Researcher: The target is a NIPSNAP family protein from Actinomycetota, possibly just one domain of it, and the binder is a nanobody.

Target: MIWQLRTYTIKPGEMDGFLDLWRNWVVPARERLGFEIRGGWFDEQDGTFIWLVGHAAPDGWEAIERHYYEEGGRENFPRDPKDFLAQIETRLLSEA

Starting design: EVQLVESGGGLVQPGGSLRLSCAASGFTVSNYAIAWFRQAPGKEREGVSGISTRRGKTYYADSVKGRFTISSDNAKNTVYLQMNSLRPEDTAVYYCARDYDYDLRELRSGLFPYWGKGTLVTVSS

How does the nanobody sit?

Modeller: Every structure and every effect on binding here is a computed prediction, not a measurement. Numbering is sequential along each chain, with no antibody scheme.

CDR3 makes most of the contacts. Its Y100 lies against the target's helical residues E65, R66 and Y69 and hydrogen bonds to the target's E62, which the binder's V2, Y32 and R98 also engage. Binder D99 and D101 form salt bridges with target K82, and binder R105 with target D80 and D83. Further along, binder G110 and L111 meet the target's strand around I88.

Researcher: What happens with Y32->H/G110->M, in CDR1 and CDR3?

Modeller: The calculation disfavors it. In the starting design, Y32 hydrogen bonds to the target's E62, and G110 bonds backbone to backbone with the target's I88. The mutant has no reliable pose, so its contacts are unknown. Methionine may crowd the strand, but the changes cannot be judged separately.

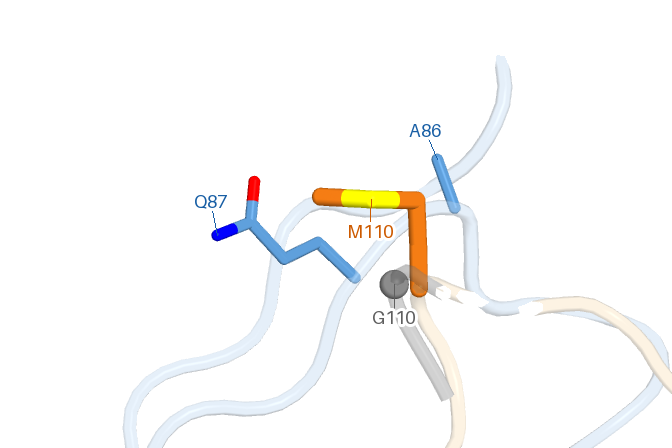
G110->M near target A86 and Q87, with the old side chain gray, the new one orange and target residues blue. In every panel, a dashed line is a polar contact in that particular model; some don't hold up in repeat predictions, and the text doesn't count them.

Researcher: And Y102->F/L111->F, both in CDR3?

Modeller: This pair is disfavored, and no dependable pose emerges. Y102 only grazes the target's E70, whereas L111 rests against the target's L85 and I88. A rigid ring might fit there less well than leucine, though the hydroxyl lost from binder position 102 could also matter.

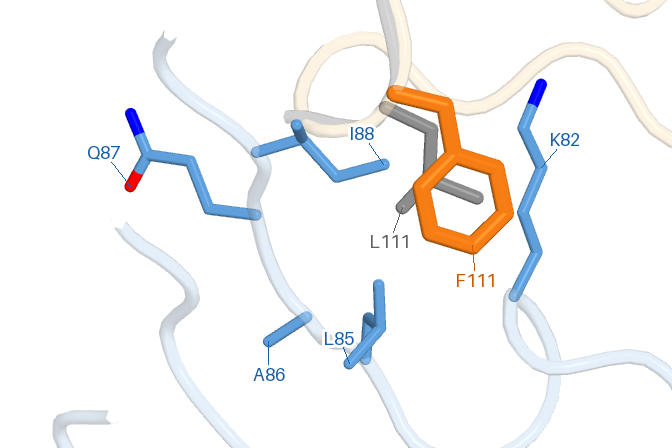
L111->F beside target K82, L85 and I88.

Researcher: What about D99->Y in CDR3?

Modeller: It is strongly disfavored by the calculation. Tyrosine cannot keep the aspartate's salt bridge to the target's K82, and the binder's placement becomes uncertain. I infer that a small acid suits this spot better than a bulky neutral ring.

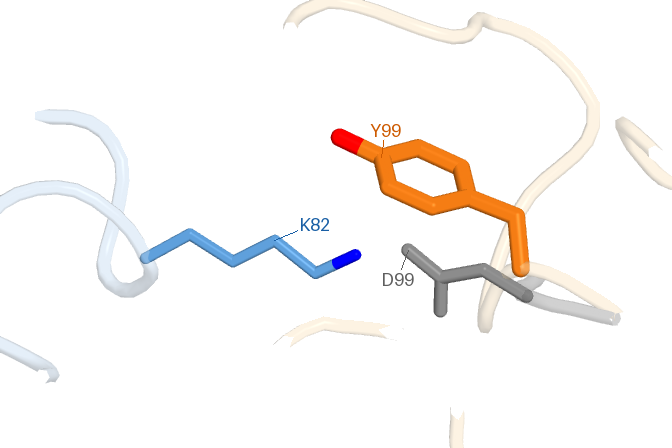
D99->Y near target K82, with the mutant laid onto the earlier pose.

Researcher: How does D99->Y/D101->R fare?

Modeller: It too is heavily disfavored, with no settled pose. Both aspartates pair with the target's K82. Arginine could relieve the repulsion between binder D101 and target D80, but it brings a positive charge toward that lysine. Since D99->Y alone is already so costly, the arginine's own effect is unclear.

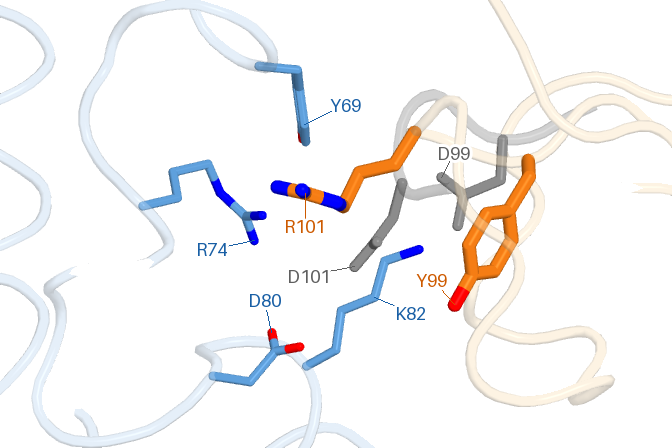
D99->Y/D101->R near target Y69, R74, D80 and K82, laid onto the earlier pose.

Researcher: What does Y100->R do in the same loop?

Modeller: The calculation disfavors it by a wide margin. The tyrosine bonds to the target's E62 and lies along its helix, while the arginine mutant finds no convincing placement. Despite the glutamates there, the target's R6 and R66 are also near, so another positive charge may be unwelcome.

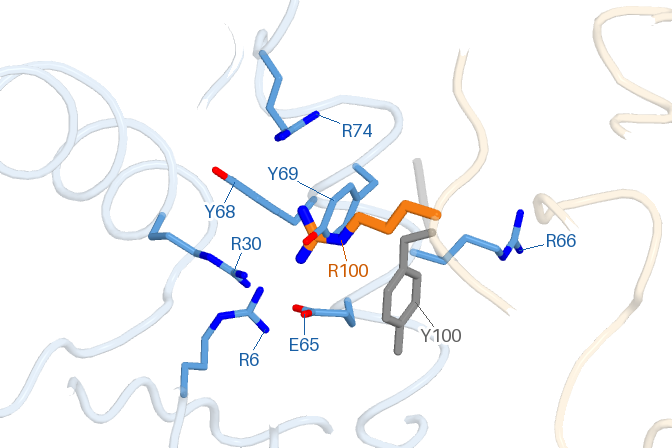
Y100->R among target R6, E65, R66 and Y69, laid onto the earlier pose.

Researcher: And R108->A/L111->F, further along CDR3?

Modeller: That combination is disfavored. Alanine removes a positive charge near the target's K11, but also gives up arginine's hydrogen bond to the backbone of target L85. Phenylalanine again replaces the leucine resting on the strand. The pose is unresolved, and neither change is isolated.

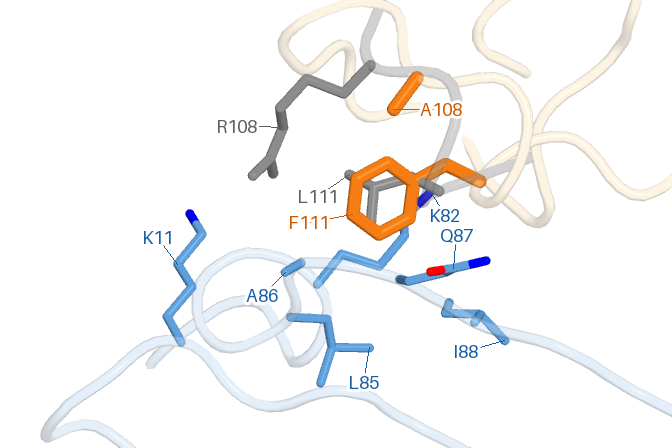
R108->A/L111->F near target K11, L85 and I88.

Researcher: What about N31->Q in CDR1?

Modeller: The calculation is indifferent to it. Asparagine leans on the target's R66, and the longer glutamine keeps that contact and adds a hydrogen bond to it. The bond brings no evident gain, perhaps because water serves these polar groups about as well. The starting design remains the current lead.

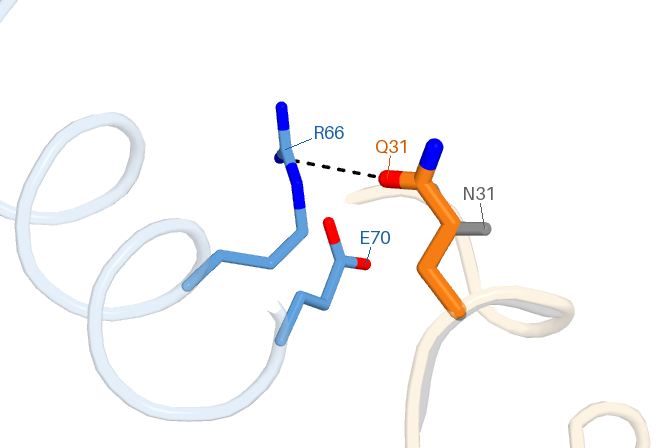
N31->Q beside target R66 and E70.

Researcher: How about L111->I in CDR3?

Modeller: It is neither favored nor disfavored. Leucine touches the target's L85 and I88, while isoleucine settles against the target's K82 instead. Lysine has a hydrocarbon stem, so this may be an even trade of nonpolar contacts. The change is not kept.

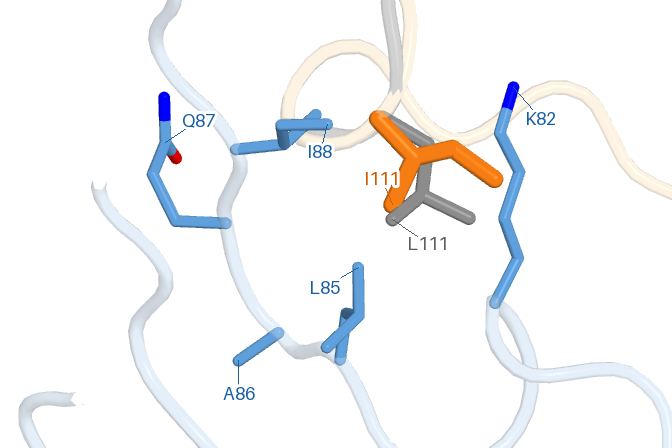
L111->I near target K82, L85 and I88.

Researcher: And Y32->F/L111->D?

Modeller: The calculation disfavors this mutant and cannot place it reliably. Phenylalanine lacks the hydroxyl that Y32 offers the target's E62, and aspartate puts a charge where leucine meets the target's nonpolar L85 and I88. Either could account for the result.

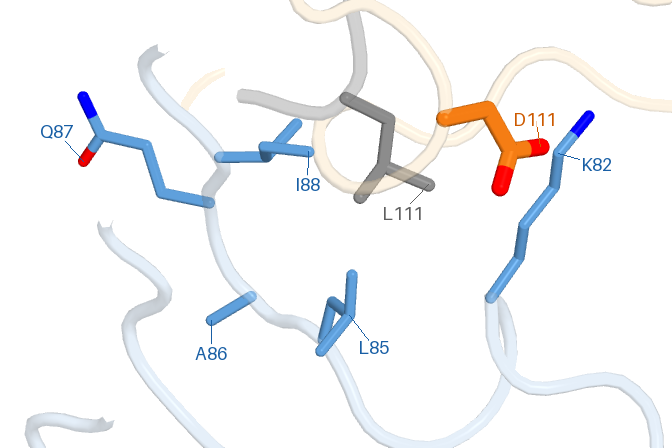
L111->D near target K82, L85 and I88.

Researcher: What does Y100->K give?

Modeller: It comes out strongly disfavored. The tyrosine's contacts with the target's E62 and the adjoining helix give way to an uncertain pose. Lysine and arginine differ in shape yet fare alike, which points to their shared positive charge as the likely trouble.

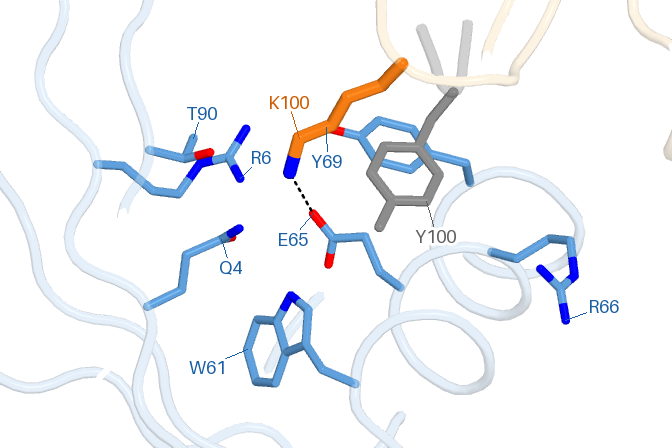
Y100->K among target Q4, R6, E65, Y69 and T90.

Researcher: What about Y102->D in CDR3?

Modeller: The calculation treats it as neutral, so the current lead stays. Tyrosine brushes the target's E70, and aspartate has no lasting partner. Its neighbors rearrange, though. Binder Y100 leaves target E62, E65 and R66 for I88, binder D101 meets target Y69, and binder D103 makes a backbone hydrogen bond with target K82. The gains and losses seem to cancel.

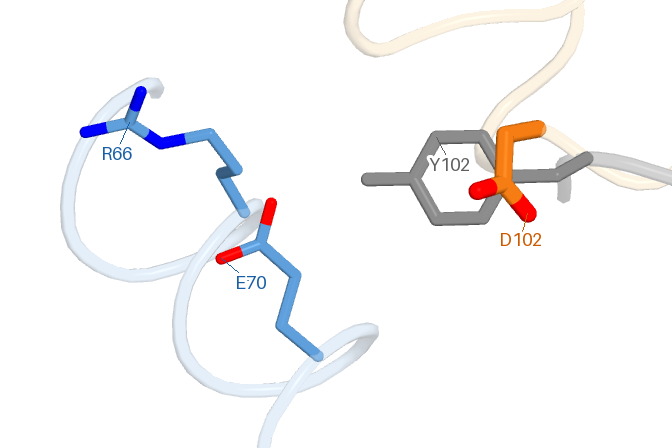
Y102->D near target R66 and E70.

Researcher: How does D99->E/G110->N do?

Modeller: It is disfavored, with no trustworthy pose. Glutamate keeps the charge that pairs with the target's K82 but lengthens its reach, and asparagine adds a side chain where glycine's backbone meets the target's I88. Either might upset the local geometry.

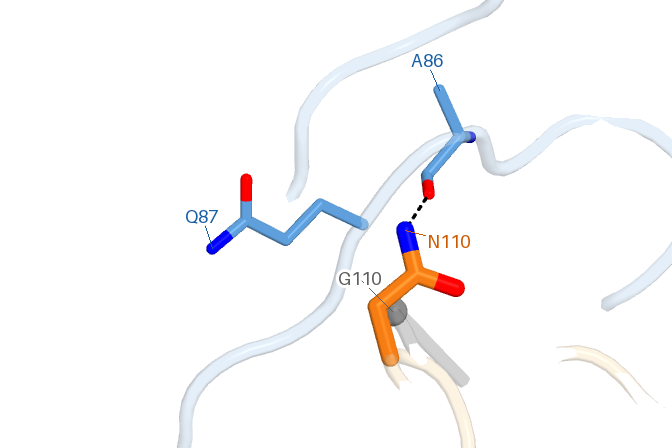
G110->N beside target A86 and Q87.

Researcher: And G26->Y in CDR1?

Modeller: The calculation shows no real preference. Glycine scarcely reaches the target's E62, and tyrosine makes no persistent contact. The position appears too peripheral for a ring to contribute, and the change is dropped.

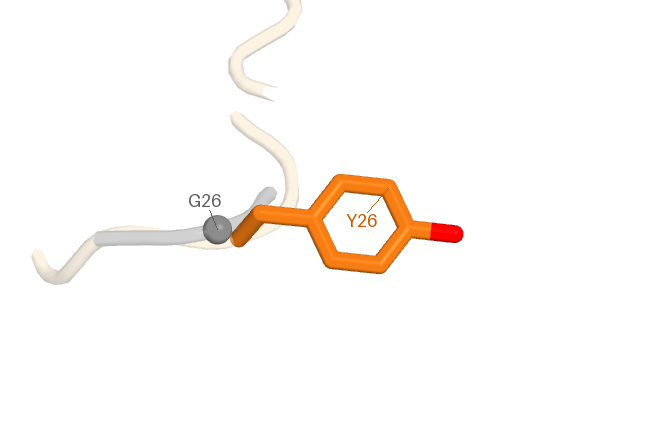
G26->Y, with no target residue close enough to be drawn.

Researcher: What about R54->K/Y114->K, in CDR2 and CDR3?

Modeller: This mutant is favored by the calculation and becomes the current lead. The contacts do not explain why. R54 presses on the target's E70 and forms a salt bridge with it, whereas K54 hardly touches it. Y114 skims the target's Q4, E62 and T90, and K114 has no stable partner. Both changes carry forward, and neither can take the credit alone.

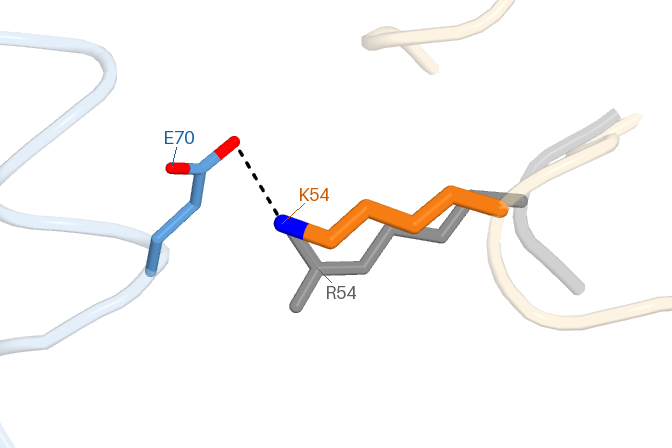
R54->K near target E70.

Researcher: What does Y100->D do on that background?

Modeller: The calculation strongly favors it, and it joins the current lead. Where tyrosine lies along the target's helix, aspartate reaches the target's strands, forming a salt bridge with R6 and hydrogen bonds with Q4 and T90. It also sits against target T90 and E65, despite sharing the glutamate's charge.

The pose shifts as well. Binder V2, Y32 and R98 lose their earlier interactions with target E62, although Y32 still rests against it. Binder T28 now hydrogen bonds to that glutamate, and binder S30 makes a backbone hydrogen bond with target R66. Pairing with target R6 plausibly explains the gain and fits the results for arginine and lysine, though those mutants come from the starting design.

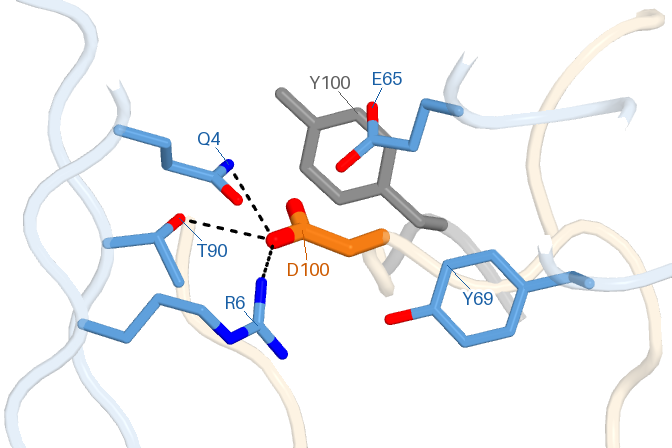
Y100->D near target Q4, R6, E65 and T90, with the old binder laid onto the new pose.

Researcher: And G110->Y in CDR3?

Modeller: Against the current lead, it is sharply disfavored. Tyrosine lies on the target's L85 and A86, but glycine's backbone bond to the target's I88 is gone. Binder R108 also loses its hydrogen bonds to the backbone of target K82 and L85, and binder S30 its bond to target R66. The ring seems to displace the loop at a cost its new contacts cannot repay.

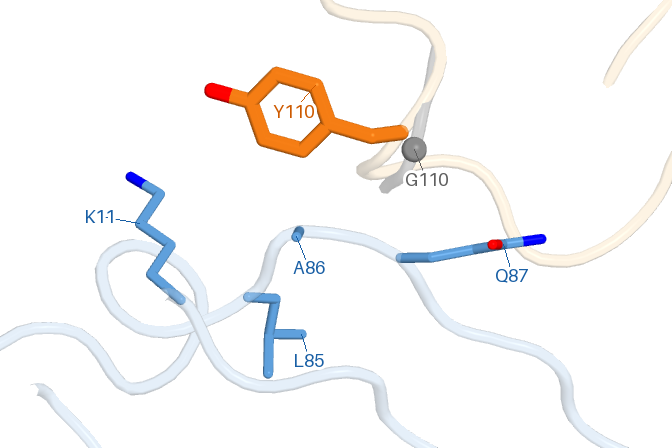
G110->Y near target K11, L85, A86 and Q87.

Researcher: What about Y32->H/G110->T?

Modeller: The calculation disfavors it heavily. In the current lead, Y32 rests on target E62 and hydrogen bonds to target E65, while histidine bonds to E62 instead. Threonine keeps the backbone bond to target I88, adds a hydrogen bond to target A86's backbone and touches target Q87.

Elsewhere, binder D101, Y102 and R105 gain contacts with target R74, Y69 and D80, respectively. But hydrogen bonds vanish between binder T28 and target E62, binder D100 and target Q4, and binder R108 and target K82. Those losses may outweigh the gains, though neither change can be blamed alone.

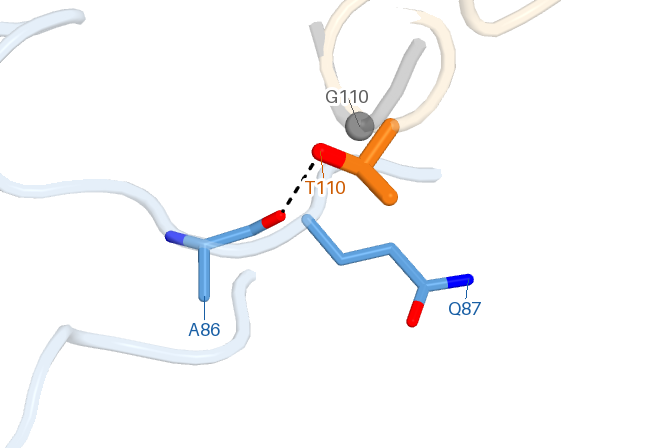
G110->T beside target A86 and Q87.

Researcher: Which design is best overall?

Modeller: The one carrying R54->K/Y100->D/Y114->K, which the calculation strongly favors over the start, with a confidently predicted interface. In this pose, binder K54 forms a salt bridge with target E70, and binder K114 hydrogen bonds to the backbone of target T90.

Final design: EVQLVESGGGLVQPGGSLRLSCAASGFTVSNYAIAWFRQAPGKEREGVSGISTKRGKTYYADSVKGRFTISSDNAKNTVYLQMNSLRPEDTAVYYCARDDDYDLRELRSGLFPKWGKGTLVTVSS

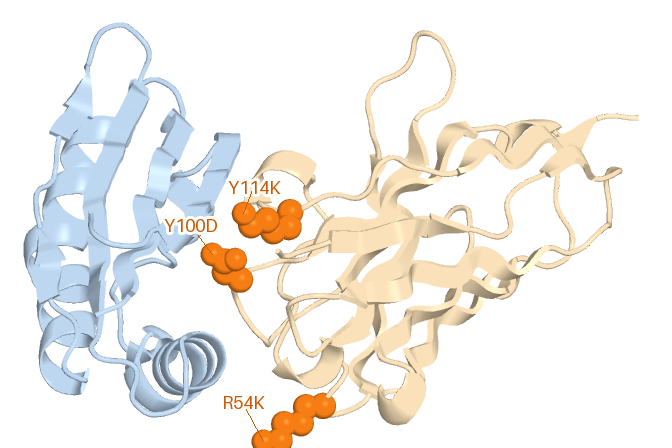
The final complex, with the target pale blue, the binder pale orange and side chains that differ from the start as orange spheres.

Researcher: So what does this target want from a binder?

Modeller: The predictions favor a small acid at binder position 100, facing the target's R6, Q4 and T90, and strongly disfavor a positive charge there. They favor keeping binder D99 against target K82, which binder D101 also pairs with.

At the target's strand, they favor glycine at binder position 110, bonding through its backbone to I88. Every mutant with a side chain there is disfavored, although only tyrosine is tested alone. Binder position 111 accepts leucine or isoleucine, while a ring or an acid there appears only in disfavored pairs.

Along the target's helix, polar CDR1 residues meet E62, E65 and R66, and keeping binder Y32 is the cautious choice. The lysines at binder positions 54 and 114 are supported only together, and the changes at 26, 31 and 102 offer no predicted gain. Overall, the predictions favor matching local charge and preserving backbone hydrogen bonds over adding bulk.